A phenylalanine on a helix of the bacterial ribonuclease VapC sat within the patch that this nanobody was modelled to cover. Beside it ran a short loop with exposed backbone, and farther out lay a lysine on one side and a glutamate on the other. All structures and binding outcomes here were computed predictions, and nothing was measured at the bench.

The target sequence: MNVVDTSGWLAYFAGEPNAKHFAPALQTPQELVVPTVTLYEVFKVVLRESSESAALQAVAAMQKGTVVDLSPKLALAASKLSLQHALPMADAIILATAQAFEATLWTQDAHFKGLDGVKYVVKK

The starting nanobody: EVQLVESGGGLVQAGGSLRLSCAASGSISSALHVGWYRQAPGKQRVVVASITNGGVIFYSNSVKGRFTISRDNAKNTVYLQMNSLKPEDTAVYYCWLLGSDGSEYWGQGTQVTVSS

The two are predicted to dock like this:
């Protein structure tokens, strides 16, 4: 099972240098978990930086994975992770979701560097 | 192994147009991503435009509205239509392909020079 955070999705869609790092997780949609907060963040960024058409295409591609809403249980787990690791709210929700599915979290966001179950790559 | 060969570069006056082509030695229909990077003198290589196998298209802010990326899977060719060219578009343009196995492939580059 794999989770890609907002930073990884954006790098992939833009064709940035790290796109190749995230591509393997995205090619197995039956093993891909997508927190709803990640849809929100990707749509917002692409809508602002490109167009609504591009943003709709991006989230359509993301929804080929299994979309997971923020449940009460995940929200409480995310709150604990946020305090424990000094994570912003969205990052904590993404990490909590990855842990609930025993998934590998793929990211280029330094907030996750060194955490268990995280595959971190330095942004190029 | 995929080989990429760019063509269509050259010298053009500001406001002009060029169309770059990138011929691939193998099928591009299975590629995860295809695109164009550029490298201006003294600067790092940056993405200009790209398209995923799912059809998600990206343009950098500096070229949005002026450049159009397209692909022709039957001809194994990627295009970059460059309109309203500016001197700041002067760079070596590289074709880029991300293969289904995660391997990256790069062309040799084609020079685009825009004079004022």
């Amino acid at each position: 099972m794999n989770v890609v955070d907002t930073s990884g999705w954006l790098a992939y869609f833009a064709g940035e240098p790290n796109a190749k790092h995230f591509a393997p997780a995205l090619q197995t949609p039956q093993e891909l978990v997508v927190p709803t907060v990640t849809l929100y963040e990707v749509f917002k960024v692409v809508l602002r930086e490109s167009s609504e058409s591009a943003a709709l295409q991006a989230v359509a591609a993301m929804q080929k994975g299994t979309v997971v809403d923020l449940s009460p249980k995940l929200a409480l787990a995310a709150s604990k992770l946020s305090l424990q690791h000094a994570l912003p709210m969205a990052d904590a929700i993404i990490l909590a979701t990855a842990q609930a599915f025993e998934a590998t979290l793929w990211t280029q966001d330094a907030h996750f560097k060194g955490l268990d179950g995280v595959k971190y790559v330095v942004k190029k | 192994e995929v080989q990429l060969v760019e063509s269509g570069g050259g010298l053009v006056q500001a406001g002009g147009s060029l169309r770059l082509s990138c011929a691939a030695s193998g099928s591009i229909s299975s590629a995860l991503h295809v695109g164009w990077y550029r490298q201006a003198p003294g600067k790092q290589r940056v993405v200009v435009a790209s398209i995923t196998n799912g059809g998600v298209i990206f343009y950098s802010n500096s070229v949005k509205g002026r450049f159009t990326i397209s692909r022709d899977n039957a001809k194994n060719t990627v295009y970059l239509q460059m309109n309203s060219l500016k001197p700041e578009d002067t760079a070596v343009y590289y074709c880029w392909l991300l293969g289904s196995d995660g391997s990256e492939y790069w062309g040799q580059g084609t020079q685009v020079t825009v004079s004022s």

Residues were numbered sequentially along each chain, without an antibody scheme. At the start, the binder's His33, Tyr37 and Ser50 hydrogen-bonded to the target backbone at Tyr12, Gly15 and Ala14, respectively. Binder Val56 rested against that phenylalanine, Phe13, and binder Glu104 formed a salt bridge with target Lys20. A script chose the mutations, applying each set to the best design so far, the incumbent.

The first design was p.Phe58Val/p.Ser100His. In the binder's CDR2, Phe58 had rested on target Ala14, while Ser100 in CDR3 had grazed target Gln27. Predicted affinity fell sharply. No reliable pose emerged, so neither mutation could be singled out.

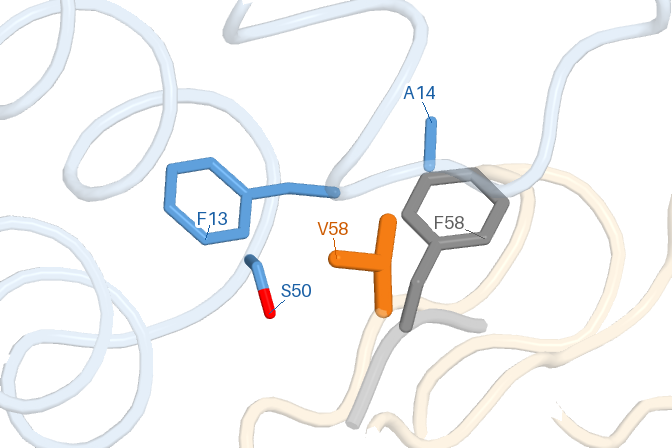
The p.Phe58Val site, with the old side chain in gray, the new one in orange, and target Phe13, Ala14 and Ser50 in blue. Each close-up shows one of several predicted models, with close polar atoms joined by dashes; the text goes by what most predictions agree on, which may be fewer bonds.

Next, p.Ile57Asp replaced a CDR2 residue that had only brushed target Ala54. Computed binding went up, and this design became the incumbent. Asp57 hydrogen-bonded to the target's Ser50, suggesting that a carboxylate could use a polar partner that isoleucine could not.

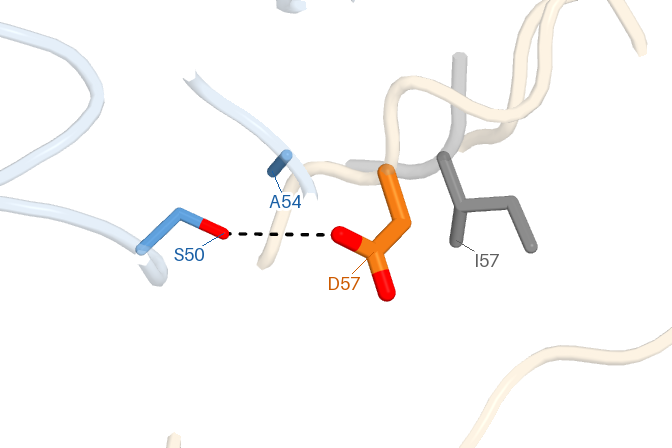
The p.Ile57Asp mutation beside target Ser50 and Ala54.

With p.Asp57Ser/p.Phe58Thr, the partners of target Ser50 and Ala14 changed together. Predicted binding was much weaker. The nanobody adopted a different pose, with Thr58 against target Pro29 and Ser57 lacking a lasting contact. The smaller side chains may have been unable to hold CDR2 in place.

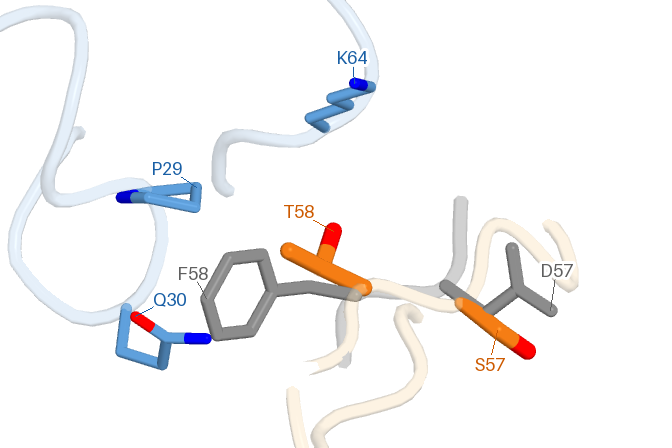
The p.Asp57Ser/p.Phe58Thr pair near target Pro29, Gln30 and Lys64, with the old binder laid onto the new pose.

In p.Gly54Ile/p.Val56Gly, the original glycine had skimmed target Gln57, and the valine had nestled among target Phe13, Gln57 and Ala58. Computed binding dropped steeply. The complex could not be placed reliably, perhaps because the valine's packing was gone or isoleucine strained the CDR2 turn.

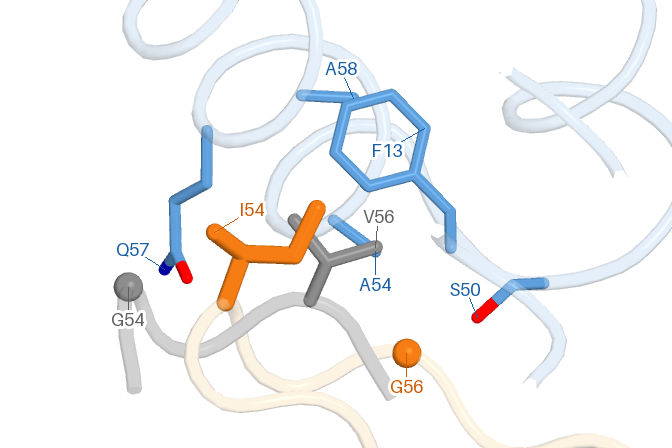
The p.Gly54Ile/p.Val56Gly pair with target Phe13, Gln57 and Ala58.

The design p.Ser50Asn/p.Val56Thr altered that valine along with the binder serine bonded to target Ala14's backbone. It was expected to reduce affinity greatly, and its pose was uncertain. Threonine would bring a hydroxyl to a greasy contact and asparagine would need more room than serine, so either could have contributed.

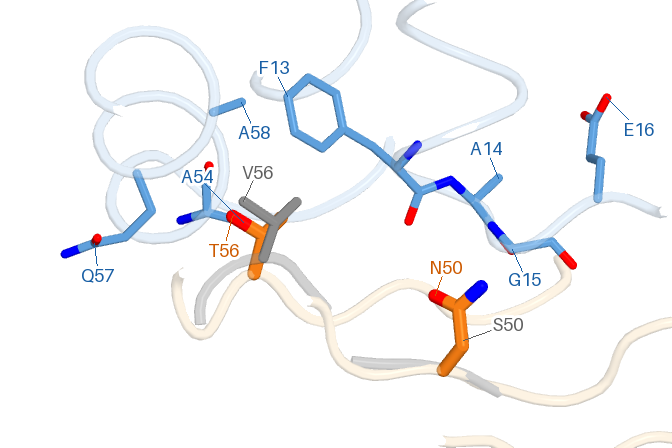
The p.Ser50Asn/p.Val56Thr pair, overlaid on the earlier pose, near target Phe13, Ala14 and Gln57.

Then p.Phe58Tyr/p.Ser100Gly revisited the ring on target Ala14 and the serine at the edge of target Gln27. Predicted binding was greatly reduced. Tyr58 still touched Ala14 and Gly100 made a backbone hydrogen bond to Gln27, but binder Thr52 lost its packing on target Phe13. These modest shifts did not explain so large a drop.

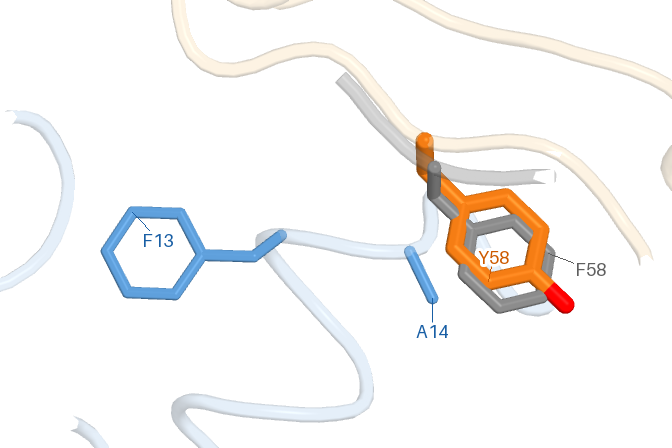
The p.Phe58Tyr mutation beside target Phe13 and Ala14.

In CDR3, p.Glu104Asp shortened the acid paired with target Lys20. Predicted binding was essentially unchanged, and the incumbent stayed. Asp104 kept both the packing and the salt bridge, so either length seemed to serve. Binder Tyr37 and Trp96 gained contacts with target Pro17 and Ala19, respectively, to no evident benefit.

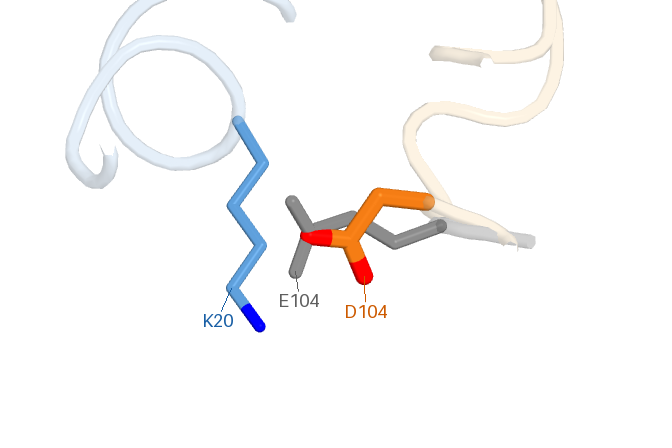
The p.Glu104Asp mutation facing target Lys20.

The pair p.Thr52Ser/p.Asp57Tyr changed the CDR2 residues touching target Phe13 and Ser50. Predicted affinity fell a long way, and no dependable structure resulted. Losing threonine's methyl group or trading a compact acid for a bulky ring could each have unsettled the loop.

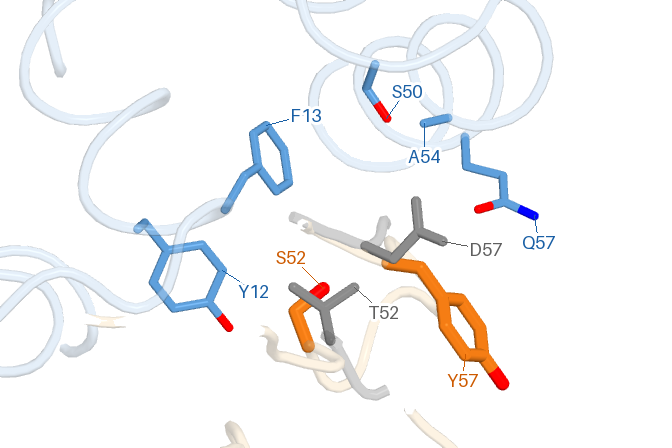
The p.Thr52Ser/p.Asp57Tyr pair with target Phe13, Ser50 and Ala54.

On its own, p.Val56Tyr put a ring where valine had met target Phe13, Gln57 and Ala58. Computed binding went down sharply. Tyr56 kept Phe13 and Ala58 and reached target Val46 and Ala54, but binder His33 lost the hydrogen bonds it made in the incumbent to the backbone of target Phe13 and Gly15. The extra bulk probably disturbed the fit nearby.

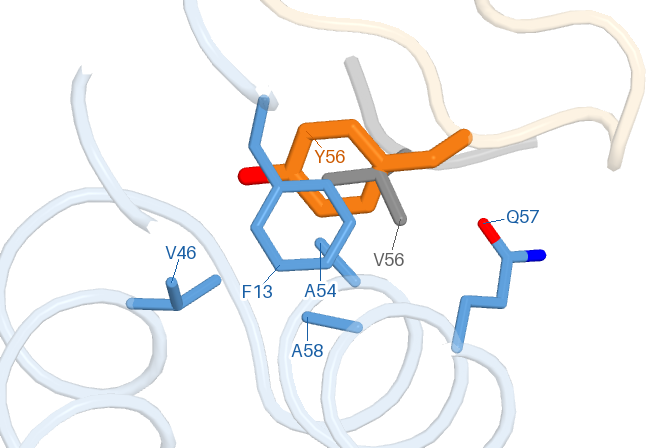
The p.Val56Tyr mutation among target Phe13, Val46, Ala54, Gln57 and Ala58.

Both binder residues replaced in p.Ser50His/p.Phe58Met had contacted target Ala14, one by hydrogen bonding and the other by packing. Predicted binding was far weaker. With no trustworthy pose, crowding by histidine and loss of the flat phenyl ring remained only possible explanations.

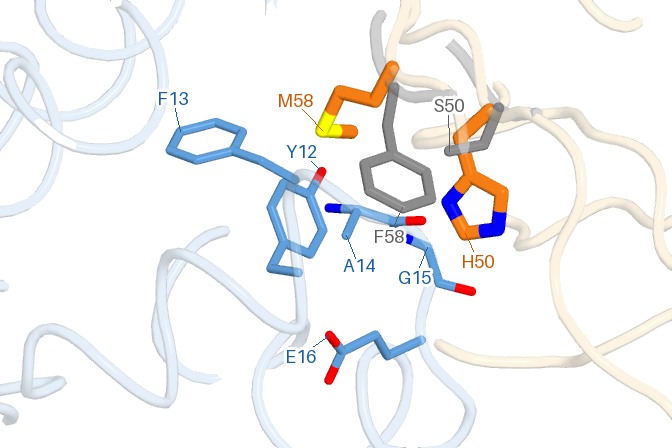
The p.Ser50His/p.Phe58Met pair, overlaid on the earlier pose, near target Phe13, Ala14 and Gly15.

In p.Gly55Val/p.Leu98Gln, the CDR2 glycine had lightly touched target Gln57, and the CDR3 leucine had leaned on target Ala19 and Lys20. A large loss of affinity was predicted. The binding geometry was unresolved, though valine might have stiffened the turn, or glutamine might have suited the nonpolar contact poorly.

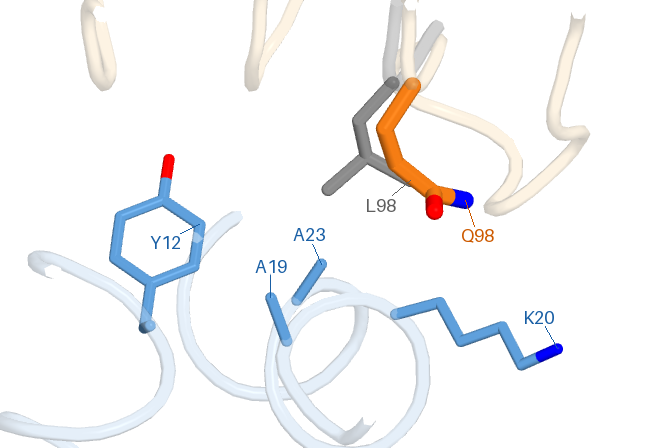
The p.Leu98Gln mutation, overlaid on the earlier pose, near target Ala19, Lys20 and Ala23.

Next came p.His33Ile/p.Glu104Asp. The CDR1 histidine had packed against target Tyr12 and Gly15 and bonded to their backbone and that of Phe13, while the glutamate had paired with target Lys20. Predicted affinity rose, and both mutations joined Asp57 in the incumbent.

Ile33 kept the packing without the hydrogen bonds, and Asp104 kept the salt bridge. Binder Lys64 gained a salt bridge to target Glu49, and binder Ser100 a backbone hydrogen bond to target Gln27. Because p.Glu104Asp alone had been neutral, isoleucine probably drove the gain, alone or with the aspartate. Burying a polar group means stripping away its water, a cost that histidine's bonds may not have repaid.

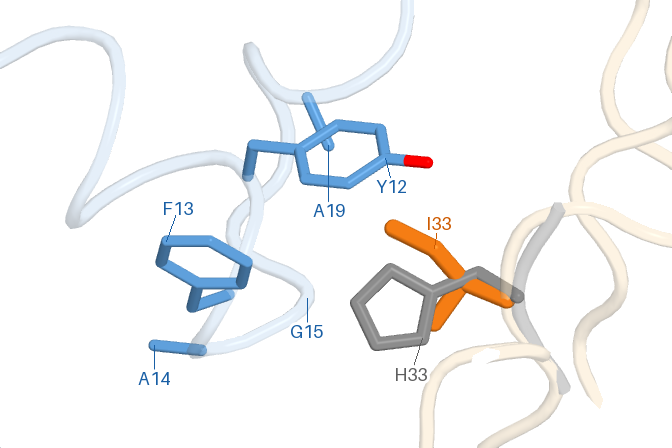
The p.His33Ile mutation beside target Tyr12, Phe13 and Gly15.

The design p.Val56Leu added a carbon to the side chain lying against target Phe13, Gln57 and Ala58. Predicted binding was reduced. Leu56 exchanged Gln57 for target Ala54, and binder Ser50 and Phe58 gained contacts around Phe13, but binder Asp57 lost a backbone hydrogen bond to target Ser50. As with tyrosine, a larger residue seemed to shift its neighbours.

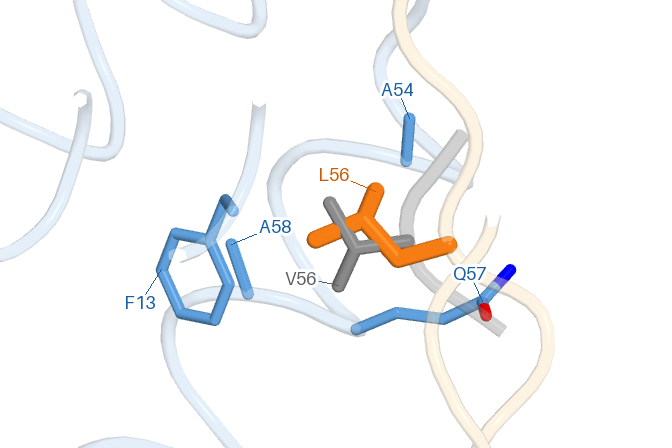
The p.Val56Leu mutation among target Phe13, Ala54, Gln57 and Ala58.

With p.Leu32Thr/p.Thr52Asp, the binder residues resting on target Gln27 and Phe13 both became more polar. Computed binding plunged, and the nanobody found no convincing placement. A charge beside the Phe13 ring was a plausible cause, though it could not be separated from losing the leucine.

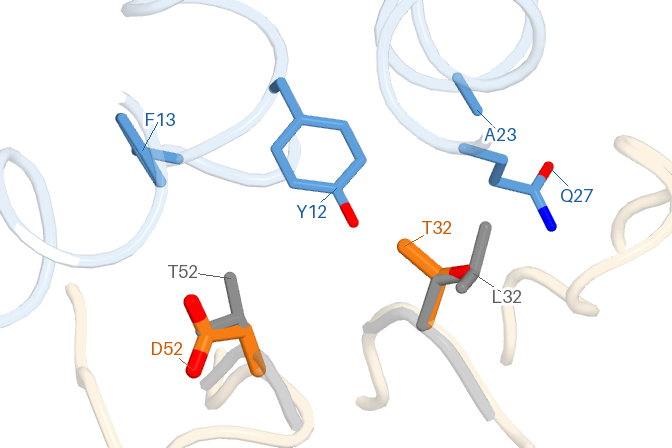
The p.Leu32Thr/p.Thr52Asp pair, overlaid on the earlier pose, near target Phe13 and Gln27.

The pair p.Gly55Ala/p.Leu98Phe enlarged the glycine near target Gln57 and the leucine on target Ala19 and Lys20. Predicted affinity fell. Ala55 had no persistent partner, and Phe98 touched target Lys20 and Ala23 but left Ala19. Despite contacts gained elsewhere, binder Val56 lost a backbone hydrogen bond to Gln57. Either enlargement might have nudged the fit.

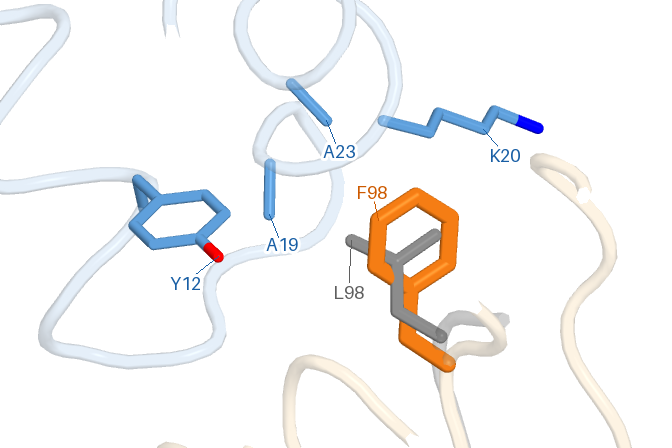
The p.Leu98Phe mutation with target Tyr12, Ala19, Lys20 and Ala23.

In CDR3, p.Ser100Asn/p.Gly102Thr replaced a serine with a backbone hydrogen bond to target Gln27 and a glycine that scarcely reached target Lys20. Predicted binding was stronger, making this the incumbent. Asn100 only grazed Gln27, but Thr102 settled against target Ala23 and Pro24. Binder Phe58 also gained packing on target Phe13 and Val46, while binder Val56 lost its backbone bond to target Gln57. Threonine may have helped by covering nonpolar surface, although neither mutation was tested alone.

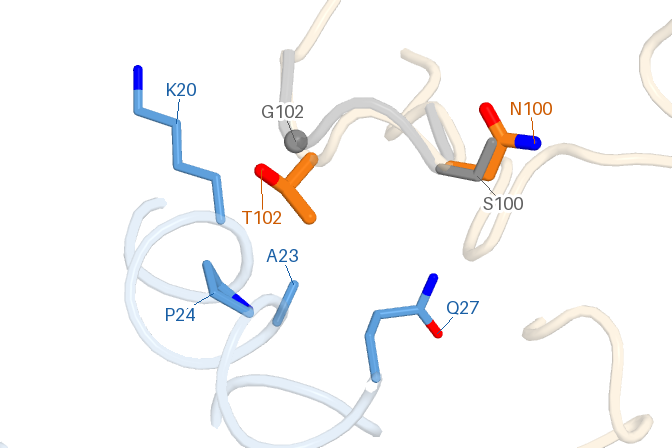
The p.Ser100Asn/p.Gly102Thr pair with target Lys20, Ala23, Pro24 and Gln27.

Then p.Asp57Asn/p.Asp104Ser neutralized the binder acids that had engaged target Ser50 and Lys20. This was expected to reduce affinity severely. No clear pose was found, but serine could not form a salt bridge, and asparagine may have been a poorer hydrogen-bond acceptor than aspartate.

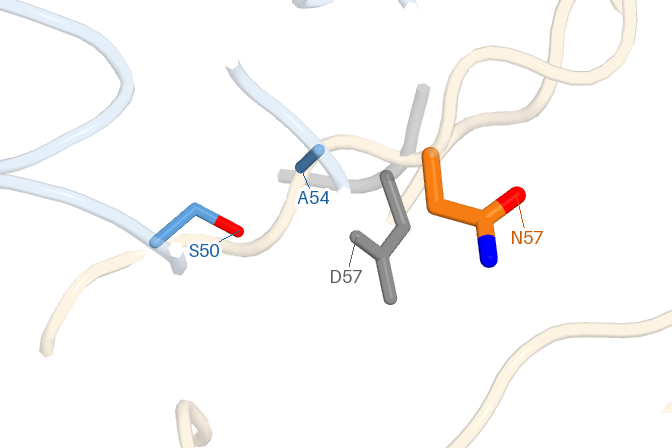
The p.Asp57Asn mutation beside target Ser50 and Ala54.

The design p.Val56Gln/p.Asp57Ser changed the valine on target Phe13, Gln57 and Ala58 and the aspartate bonded to target Ser50. Computed binding went down. Gln56 kept Phe13 and Gln57 and bonded to the latter's backbone, but left Ala58. Ser57 found no stable partner, and binder Phe58 slipped off target Phe13 and Val46. The new bond apparently did not offset those losses.

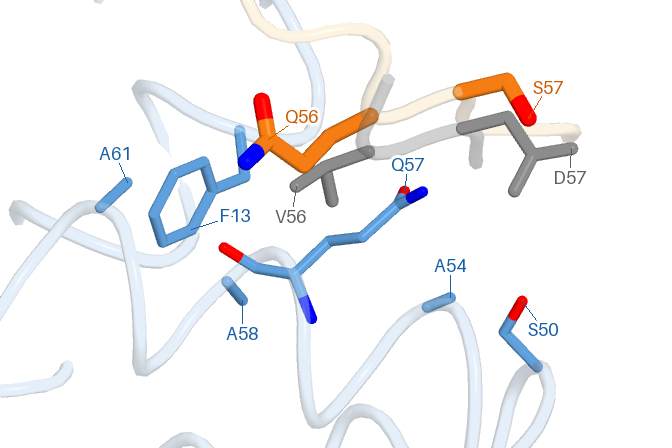
The p.Val56Gln/p.Asp57Ser pair with target Phe13, Ser50, Gln57 and Ala58.

In p.Leu32Asp/p.Ser50Asp, acids replaced the binder's leucine on target Gln27 and its serine bonded to target Ala14. Predicted binding was much weaker. The pose was too uncertain to read, though a carboxylate near backbone carbonyls would probably have been unfavorable.

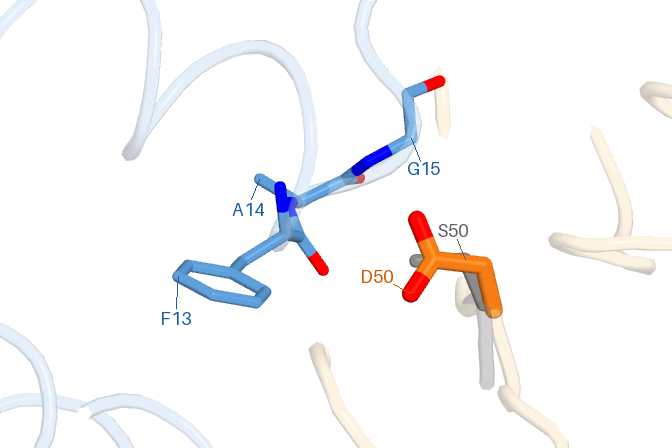
The p.Ser50Asp mutation, overlaid on the earlier pose, near target Phe13, Ala14 and Gly15.

The best design overall carried p.His33Ile/p.Ile57Asp/p.Ser100Asn/p.Gly102Thr/p.Glu104Asp. Its predicted binding was far stronger than the starting nanobody's, and its interface was modelled with confidence.

Its sequence: EVQLVESGGGLVQAGGSLRLSCAASGSISSALIVGWYRQAPGKQRVVVASITNGGVDFYSNSVKGRFTISRDNAKNTVYLQMNSLKPEDTAVYYCWLLGNDTSDYWGQGTQVTVSS

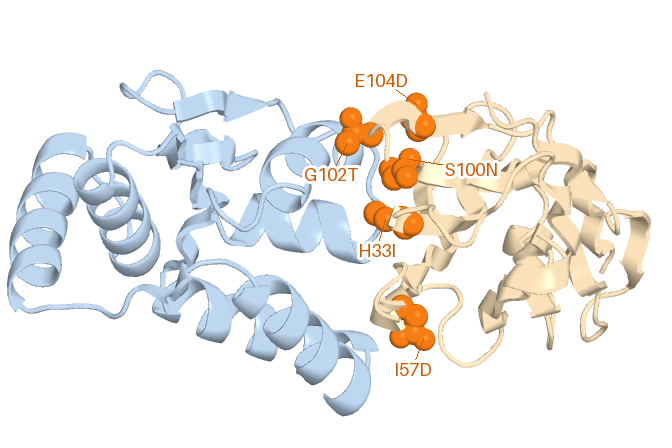
The final complex, with the target in pale blue, the binder in pale orange and the mutated side chains as orange spheres.

Taken together, the predictions favored a nonpolar cover over target Tyr12 to Gly15, built from binder Ile33, Val56, Phe58 and Trp96 with help from Thr52, while binder Tyr37 and Ser50 hydrogen-bonded to the exposed backbone. Around this core they favored Asp57 for target Ser50, an acid at 104 for target Lys20, and Leu98 against target Ala19 and Lys20. Binder Lys64, never varied, paired with target Glu49, and binder Thr102, tested only alongside Asn100, extended the cover to target Ala23 and Pro24.

The clearest thing to avoid was extra bulk at binder position 56. Paired mutations also argued, less directly, against replacing the binder's Leu32, Ser50, Thr52, Phe58 or CDR2 glycines, or removing its acids at 57 and 104. In these predictions, VapC favored compact packing around Phe13, with well-matched polar partners at the rim.